Trial by trial: a nanobody against a DUF718 domain-containing protein

The target is a DUF718 domain-containing protein from Gammaproteobacteria, where DUF stands for "domain of unknown function"; the sequence used here may be one domain of it. The binder is a nanobody, a single antibody domain that reaches its target mainly through three loops, CDR1, CDR2 and CDR3. Both chains are numbered sequentially from their first residue.

Target sequence: MPHMNIVKFHVNPDNIDNFLDAFKNATLNQGQISAKLVQIAENKFCSIGLWESQSAMDEAMDDMISFLDTIRHMLITISEELGVTDPASGPVLIEHN

Parent sequence at the start: EVQLVESGGGTVQPGGSLRLSCEVSGTTSSVSSFGWDRQAPGKQRELVATIGRRDSIYYADSVKGRFAISRDKDKNTVYLEMNNLKPEDTAVYYCDVLRYSNPGLVGIISWGQGTQVTVSS

Predicted structure:
């Protein structure tokens, strides 16, 4: 069953270009069907990953965290509860093509 | 649920060196990266250096070539070697850790209480 993960970021305005470059240079993980980066406000972004399965995404977790380590210095705190990332994930229940 | 204890601060003359240490204890399995921050009087906290789980390293431009971050994975200890210290390096230095919760990737930063570094003639 396909699985999606979404992560929102608040980015330091001084680092927006570096943040975009990091995502441009990233490659898909094994088992990742597609990835998109969406700008939802001036300094707010949302990454969207589509995965073959939840297990494929779970196997890529260390790679995703290692990528996040490389951009850590570009991020600002979203809230006390969320810290520097605001994630969500789940199975794809309904698809329209 | 992590505890961070910094040590190694002190007073040195310009051009001197110090080595800061930070021991991290508690629930450390979720720690992804370590960092050092600093805050001078009347200024905002500044991220100085970080080291990630695959040894990816960041330095602020103001300290590149003078500071070196490292860690001992066996001891959950992170170090900051500070060389050629300048008066503008005077600040409280805080150790930090970034942890990610599973499965959601919520990235939470925790800071220690800080250690004072003073560079004065």

The site on the target combines a helical stretch, M61 to H73, with a loop and strand running from E80 to P87, and N5 and V7 lie on a neighbouring strand. It is mixed in character. M61, M64, I65 and L68 offer greasy surface, D62, D63, D69 and D86 carry negative charge, and R72 carries positive charge. At the start, CDR1 and CDR2 of the binder lie mostly along the helix, while CDR3 reaches both the helix and the E80 to P87 segment.

The structures and the outcomes below are all computed, not measured, so whether any of these designs binds in reality is unknown. Each trial changes the parent sequence, meaning the best design so far.

Trial 1. G104 sits in the binder's CDR3. What does the mutation G104T do?

Prediction: G104T comes out ahead of the parent sequence and is carried forward. Both the old glycine and the new threonine only graze the target's P87, so the contacts do not explain the gain. One possibility is that threonine, less flexible than glycine, steadies the loop.

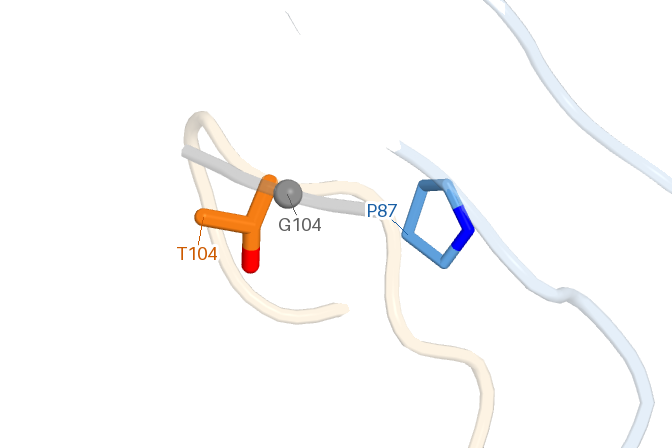
Close-up of G104T, with the old side chain in gray, the new one in orange and the target's P87 in blue. The close-ups each come from a single predicted structure, whose polar contacts are dashed; the text goes by what most predictions agree on, which may be fewer bonds.

Trial 2. L98 and G107 are both in CDR3. What happens when L98N and G107D are made together?

Prediction: the pair is a far poorer predicted binder, and the parent sequence stays. Before the change, L98 packs against the target's R72, while G107 pairs backbone to backbone with V84 and also makes a backbone hydrogen bond to T85. With N98 and D107, the model no longer places either residue reliably. Glycine is the smallest residue, so a bulkier, charged aspartate may disturb the close backbone pairing, but the two mutations are not separated here.

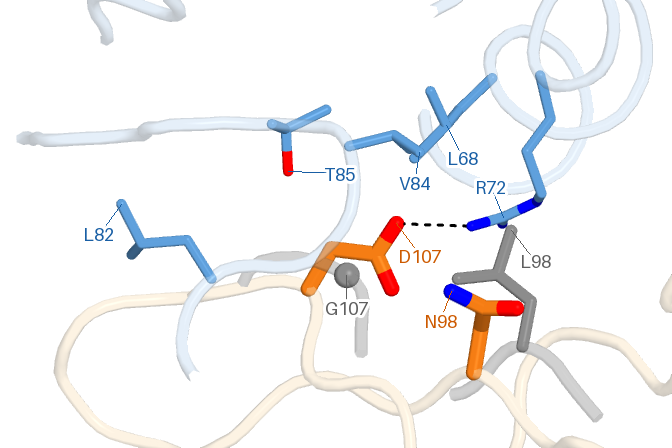
Close-up of L98N and G107D with the target's L68, R72, L82, V84 and T85.

Trial 3. F34 is in CDR1. Does F34Y, which adds a hydroxyl group to the ring, change anything?

Prediction: F34Y leaves the modelled interaction about the same, and it is not kept. Phenylalanine and tyrosine alike make only marginal contact with the target's R72. Elsewhere, the binder's I109 now packs on V84, without a clear benefit. A residue this far out on the edge of the interface probably has little direct influence.

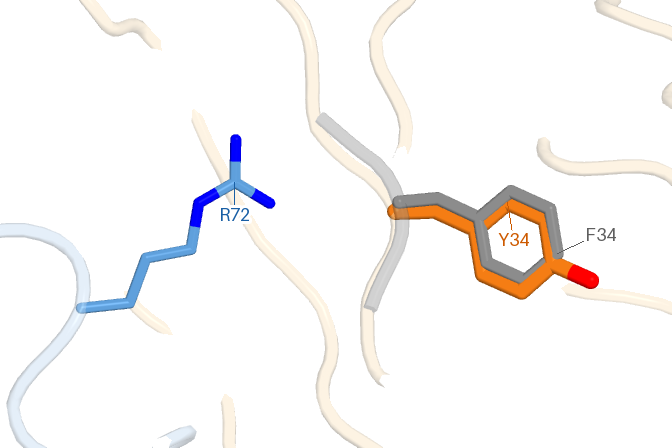
Close-up of F34Y with the target's R72.

Trial 4. T50 and Y58 both belong to CDR2. What do T50N and Y58S do as a pair?

Prediction: binding is expected to weaken greatly, so the parent sequence is unchanged. T50 packs on the target's R72, and N50 still does. Y58 packs on H73; S58 keeps some of that packing and adds a hydrogen bond to H73, while the framework residue L47 gains contact with R72. On paper little is lost. The likeliest cost is the tyrosine's broad aromatic ring, though this trial cannot say which mutation matters.

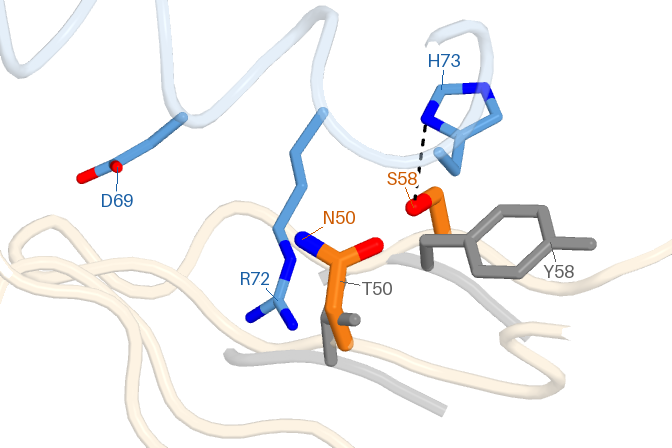
Close-up of T50N and Y58S with the target's D69, R72 and H73.

Trial 5. Y58 is now changed alone. What does Y58E do?

Prediction: Y58E falls far behind in the prediction and is dropped. The glutamate still packs on the target's H73, but it replaces an aromatic ring with a flexible, charged chain. That loss of aromatic surface may be the cause. The binder's I108 also loses its packing on L82, some distance along the interface.

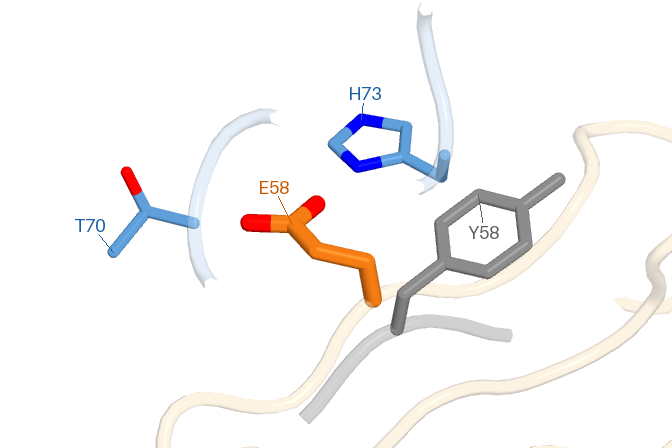
Close-up of Y58E with the target's T70 and H73.

Trial 6. I108 is in CDR3. What does the larger, aromatic side chain of I108F do?

Prediction: I108F on its own weakens the modelled interaction, and the parent sequence stays. I108 packs on the target's L82. F108 gives up that contact and only skims E80 and E81, two acidic residues that offer a greasy ring little. The extra bulk seems not to fit the old position in this setting.

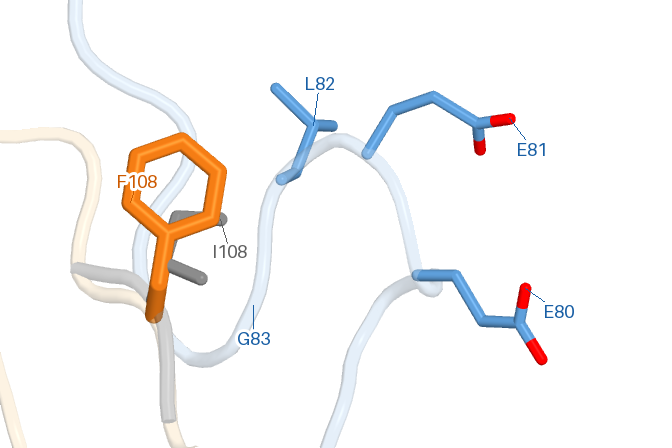
Close-up of I108F with the target's E80, E81, L82 and G83.

Trial 7. The same I108F is now combined with V106R, two positions earlier in CDR3. What does the pair do?

Prediction: the pair is a better predicted binder, and both mutations join the parent sequence. V106 packs on the target's L82 and P87. R106 keeps those contacts, adds a salt bridge with D86, and its side chain hydrogen-bonds to the backbone of L82. F108 now packs on L82 and G83, and the binder's L105 and I109 gain contacts with L68 and V84. Since I108F alone fares worse, V106R appears to make the difference in this pairing, plausibly because its positive charge meets D86.

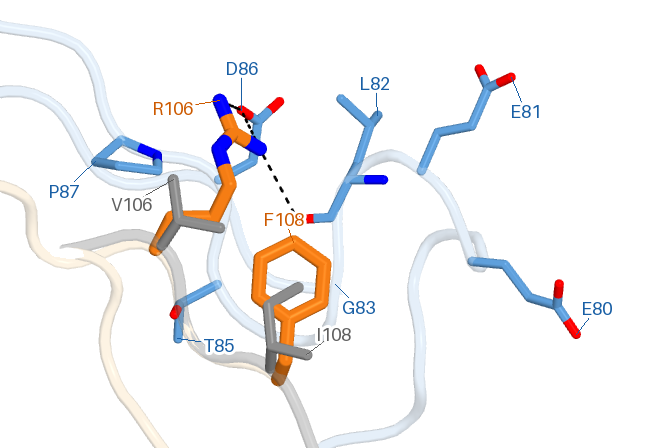
Close-up of V106R and I108F with the target's E80, E81, L82, G83, T85, D86 and P87.

Trial 8. S56 is in CDR2. What does S56D, which introduces a negative charge, do?

Prediction: S56D makes no real difference, and it is not kept. S56 lies at the margin, lightly touching the target's D69 and T70. D56 packs on T70 instead. Any value in that extra contact may be offset by placing a negative charge near D69, which is negative too.

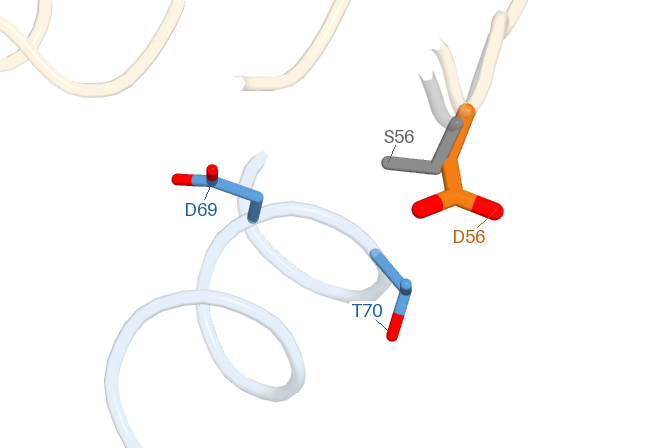
Close-up of S56D with the target's D69 and T70.

Trial 9. What happens when Y58D in CDR2 is combined with R106W in CDR3?

Prediction: the double mutant is predicted to bind far more weakly, and the parent sequence holds. Y58 gives up its packing on the target's H73, and R106 gives up its salt bridge with D86 and its hydrogen bond to the backbone of L82. The model settles on no reliable placement for D58 or W106. Tryptophan is large but carries no charge to offer D86, though the share owed to each mutation stays unknown.

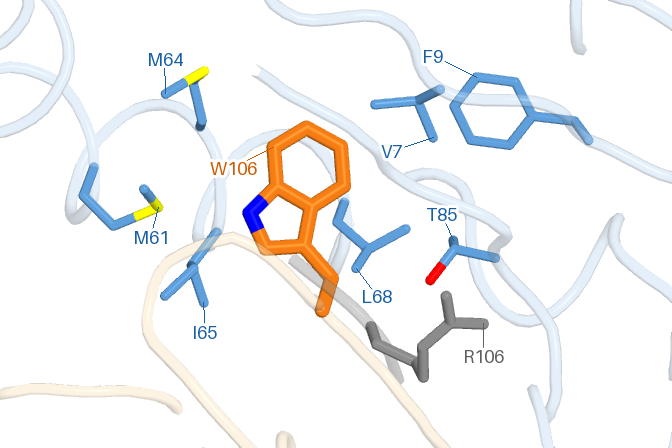
Close-up of R106W with the target's V7, F9, M61, M64, I65, L68 and T85.

Trial 10. F34 in CDR1 is tested again, this time as F34N. Does a small polar residue matter here?

Prediction: F34N comes out level with the parent sequence and is not carried forward. As before, the side chain only brushes the target's R72, whether it is phenylalanine or asparagine. The position seems tolerant, probably because it contributes so little direct contact.

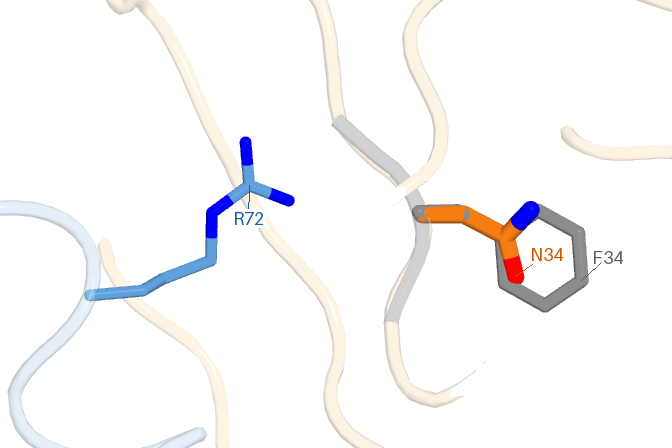
Close-up of F34N with the target's R72.

Trial 11. S32 is in CDR1 and Y100 in CDR3. What do S32H and Y100M do together?

Prediction: the pair makes a much poorer predicted binder, and the parent sequence stays. S32 hydrogen-bonds to the target's D69; H32 packs on I65 instead. Y100 packs on I65 and L68, but M100 reaches only I65. Nearby, the binder's R53 loses its salt bridge with D62 and its packing on I65. S33 picks up a hydrogen bond to D69, which does not make up the difference. The larger H32 may crowd its neighbours, but the two effects cannot be told apart.

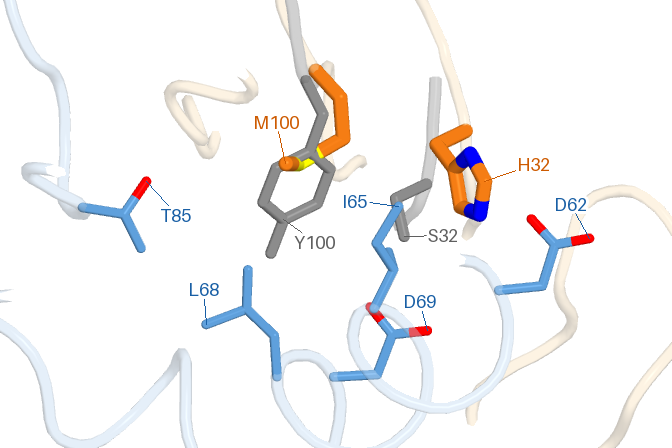
Close-up of S32H and Y100M with the target's D62, I65, L68, D69 and T85.

Trial 12. I109 is near the end of CDR3. What does I109E do?

Prediction: I109E weakens the modelled interaction, so it is set aside. I109 packs on the target's V84. E109 still touches V84 and gains a salt bridge with R72, yet the result is worse. A likely reason is that a charged side chain is a poor partner for greasy V84, and R72 already has a salt bridge with the binder's D96.

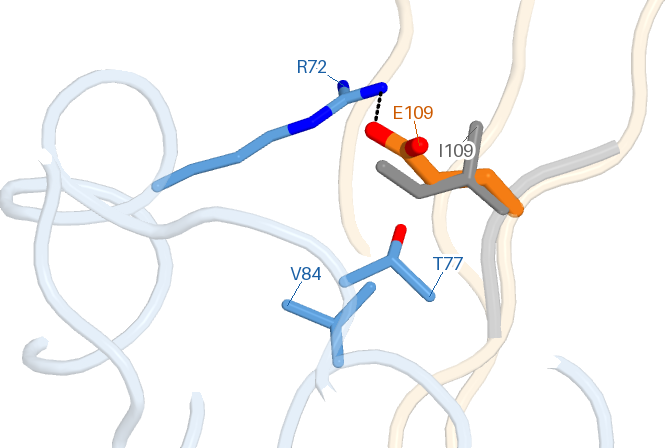
Close-up of I109E with the target's R72, T77 and V84.

Trial 13. What do Y58N in CDR2 and R106V in CDR3 do together?

Prediction: the pair falls behind the parent sequence, which is kept. N58 still packs on the target's H73, but without an aromatic ring. V106 holds on to L82 and P87 and loses the salt bridge with D86 and the hydrogen bond to the backbone of L82. F108 also loses its packing on L82 and G83. Losing the arginine's charge fits the result, as does losing the tyrosine's ring, and the trial does not choose between them.

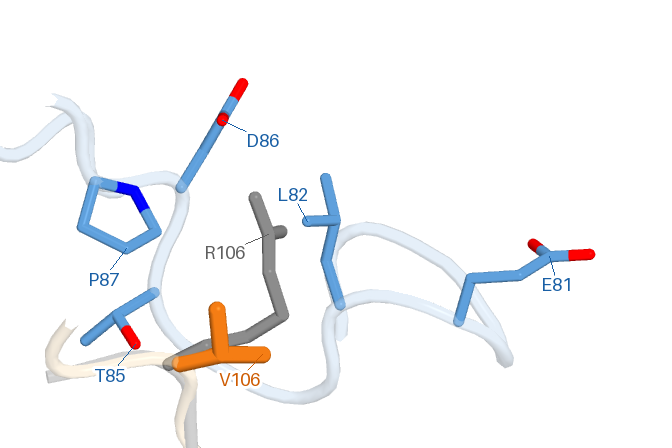
Close-up of R106V with the target's E81, L82, T85, D86 and P87.

Trial 14. R54 is in CDR2 and L98 in CDR3. What happens with R54K and L98F?

Prediction: the modelled interaction becomes much weaker, and neither mutation is kept. R54 has a salt bridge with the target's D63, packs on D63 and S66, and hydrogen-bonds to S66. K54 keeps only the salt bridge. F98 gains packing on V84 while holding R72, but R106 loses its links to L82 and D86. Lysine keeps arginine's charge but has fewer hydrogen-bonding groups, which may count here; how much F98 adds to the damage is unclear.

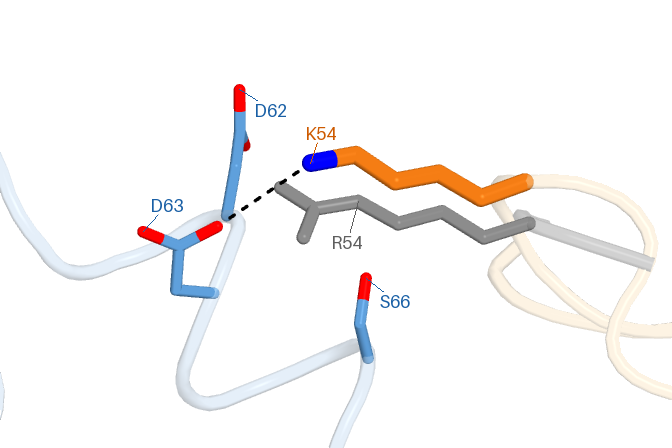
Close-up of R54K with the target's D62, D63 and S66.

Trial 15. L105 and F108 are both in CDR3. What do L105K and F108V do?

Prediction: the pair lands far behind, and the parent sequence stands. L105 packs on the target's M61, M64, I65, L68 and P87, and its backbone hydrogen-bonds to T85. K105 retains only the packing on M61. V108 just grazes G83, where F108 packs on both L82 and G83. A charged lysine is poorly suited to such a greasy pocket, which probably explains much of the drop, although F108V may contribute.

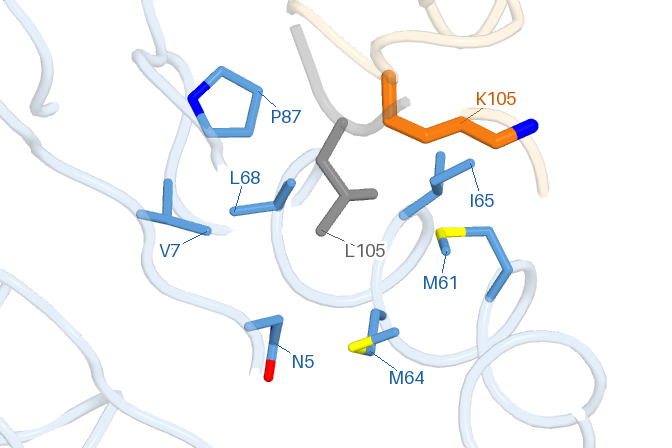
Close-up of L105K with the target's N5, V7, M61, M64, I65, L68 and P87.

Trial 16. F34Y returns, now with P103N in CDR3. What does this pair do?

Prediction: the pair is predicted to strengthen binding, and both mutations are carried forward. The contacts offer no explanation: Y34 still only brushes the target's R72, and N103, like P103, is only marginally in touch with M61. F34Y alone made no difference in an earlier parent sequence, which hints at P103N, but the pair is not separated in this one.

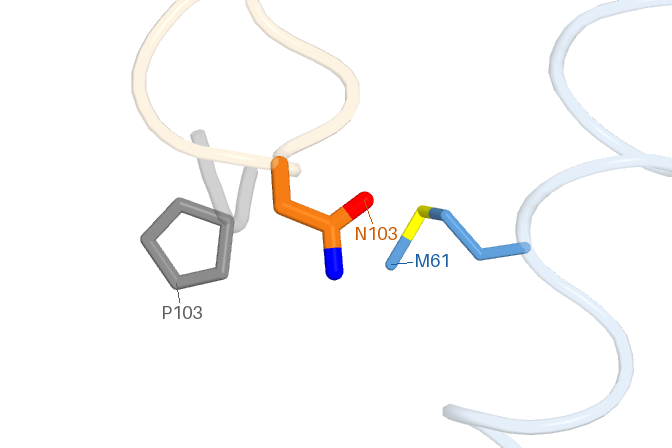
Close-up of P103N with the target's M61.

Trial 17. What happens when N103G and R106V, both in CDR3, are made together?

Prediction: binding is expected to be far weaker, and the parent sequence is retained. G103 makes the same faint contact with the target's M61 as N103. V106 keeps packing on P87 but loses D86 and the hydrogen bond to the backbone of L82. L105 also loses V7, G107 loses a backbone pairing with T85, and F108 loses G83. Removing the arginine's charge, adding a flexible glycine, or both could be responsible.

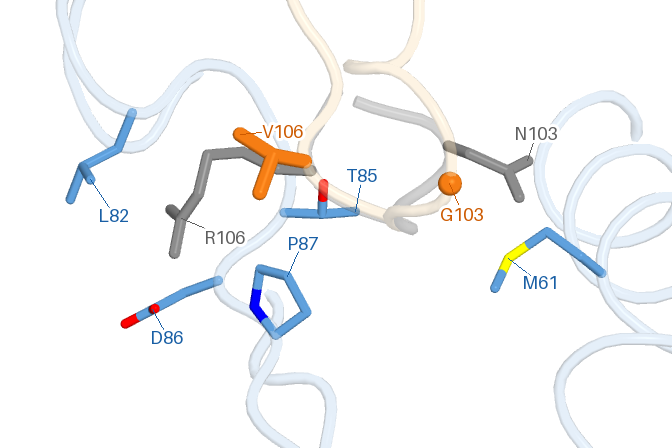
Close-up of N103G and R106V with the target's M61, L82, T85, D86 and P87.

Trial 18. Y58S is now tested by itself. What does it do?

Prediction: Y58S alone is a far poorer predicted binder, and it is rejected. Y58 packs on the target's H73, while S58 scarcely reaches it. R54 also loses its hydrogen bond to S66, and a new contact between R106 and L82 does not compensate. Serine is simply too small to replace the ring's surface, which is the likely reason.

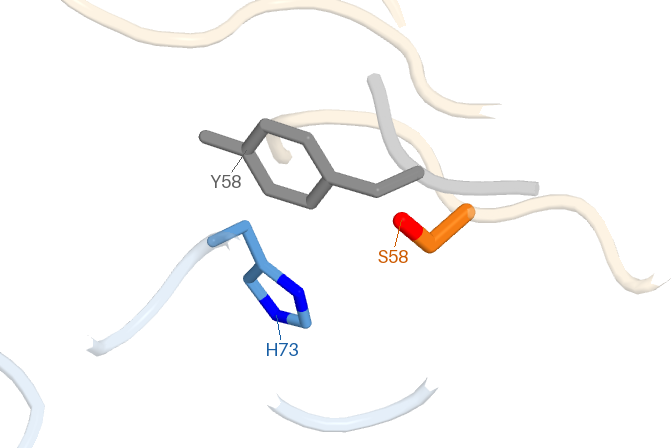
Close-up of Y58S with the target's H73.

The overall best design is therefore the parent sequence from trial 16. It carries F34Y, P103N, G104T, V106R and I108F, and it is predicted to be a far better binder than the starting design.

Final sequence: EVQLVESGGGTVQPGGSLRLSCEVSGTTSSVSSYGWDRQAPGKQRELVATIGRRDSIYYADSVKGRFAISRDKDKNTVYLEMNNLKPEDTAVYYCDVLRYSNNTLRGFISWGQGTQVTVSS

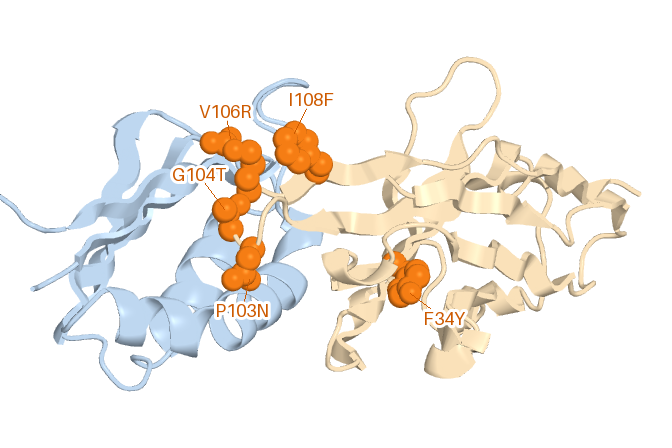
The whole final complex, with the target in pale blue, the binder in pale orange and the side chains that differ from the start as orange spheres.

What does this target want from a binder? At position 58, the predictions favor tyrosine against the target's H73. Serine and glutamate each fail badly alone, and asparagine and aspartate appear only in losing pairs. At 106 they favor arginine, whose positive charge suits D86; valine and tryptophan there appear only in losing pairs. Phenylalanine at 108 seems to need that arginine, since it loses without it and wins with it.

The greasy patch formed by M61, M64, I65 and L68 calls for a greasy residue at 105, and lysine there belongs to a pair that fails badly. Position 109 should also stay greasy beside V84, because a glutamate loses even with a new salt bridge. Keeping R54 near D63 and S66, S32 near D69, Y100 on I65 and L68, L98 on R72, and the small G107 at the backbone pairing is the cautious choice, though each was changed only alongside another residue.

Positions 34 and 56 look tolerant. Threonine at 104 helps, and asparagine at 103 may, for reasons the contacts do not show. Above all, the predictions warn against trading a well-placed ring or greasy side chain for a charge, and against counting a new contact as a gain before asking what it replaces.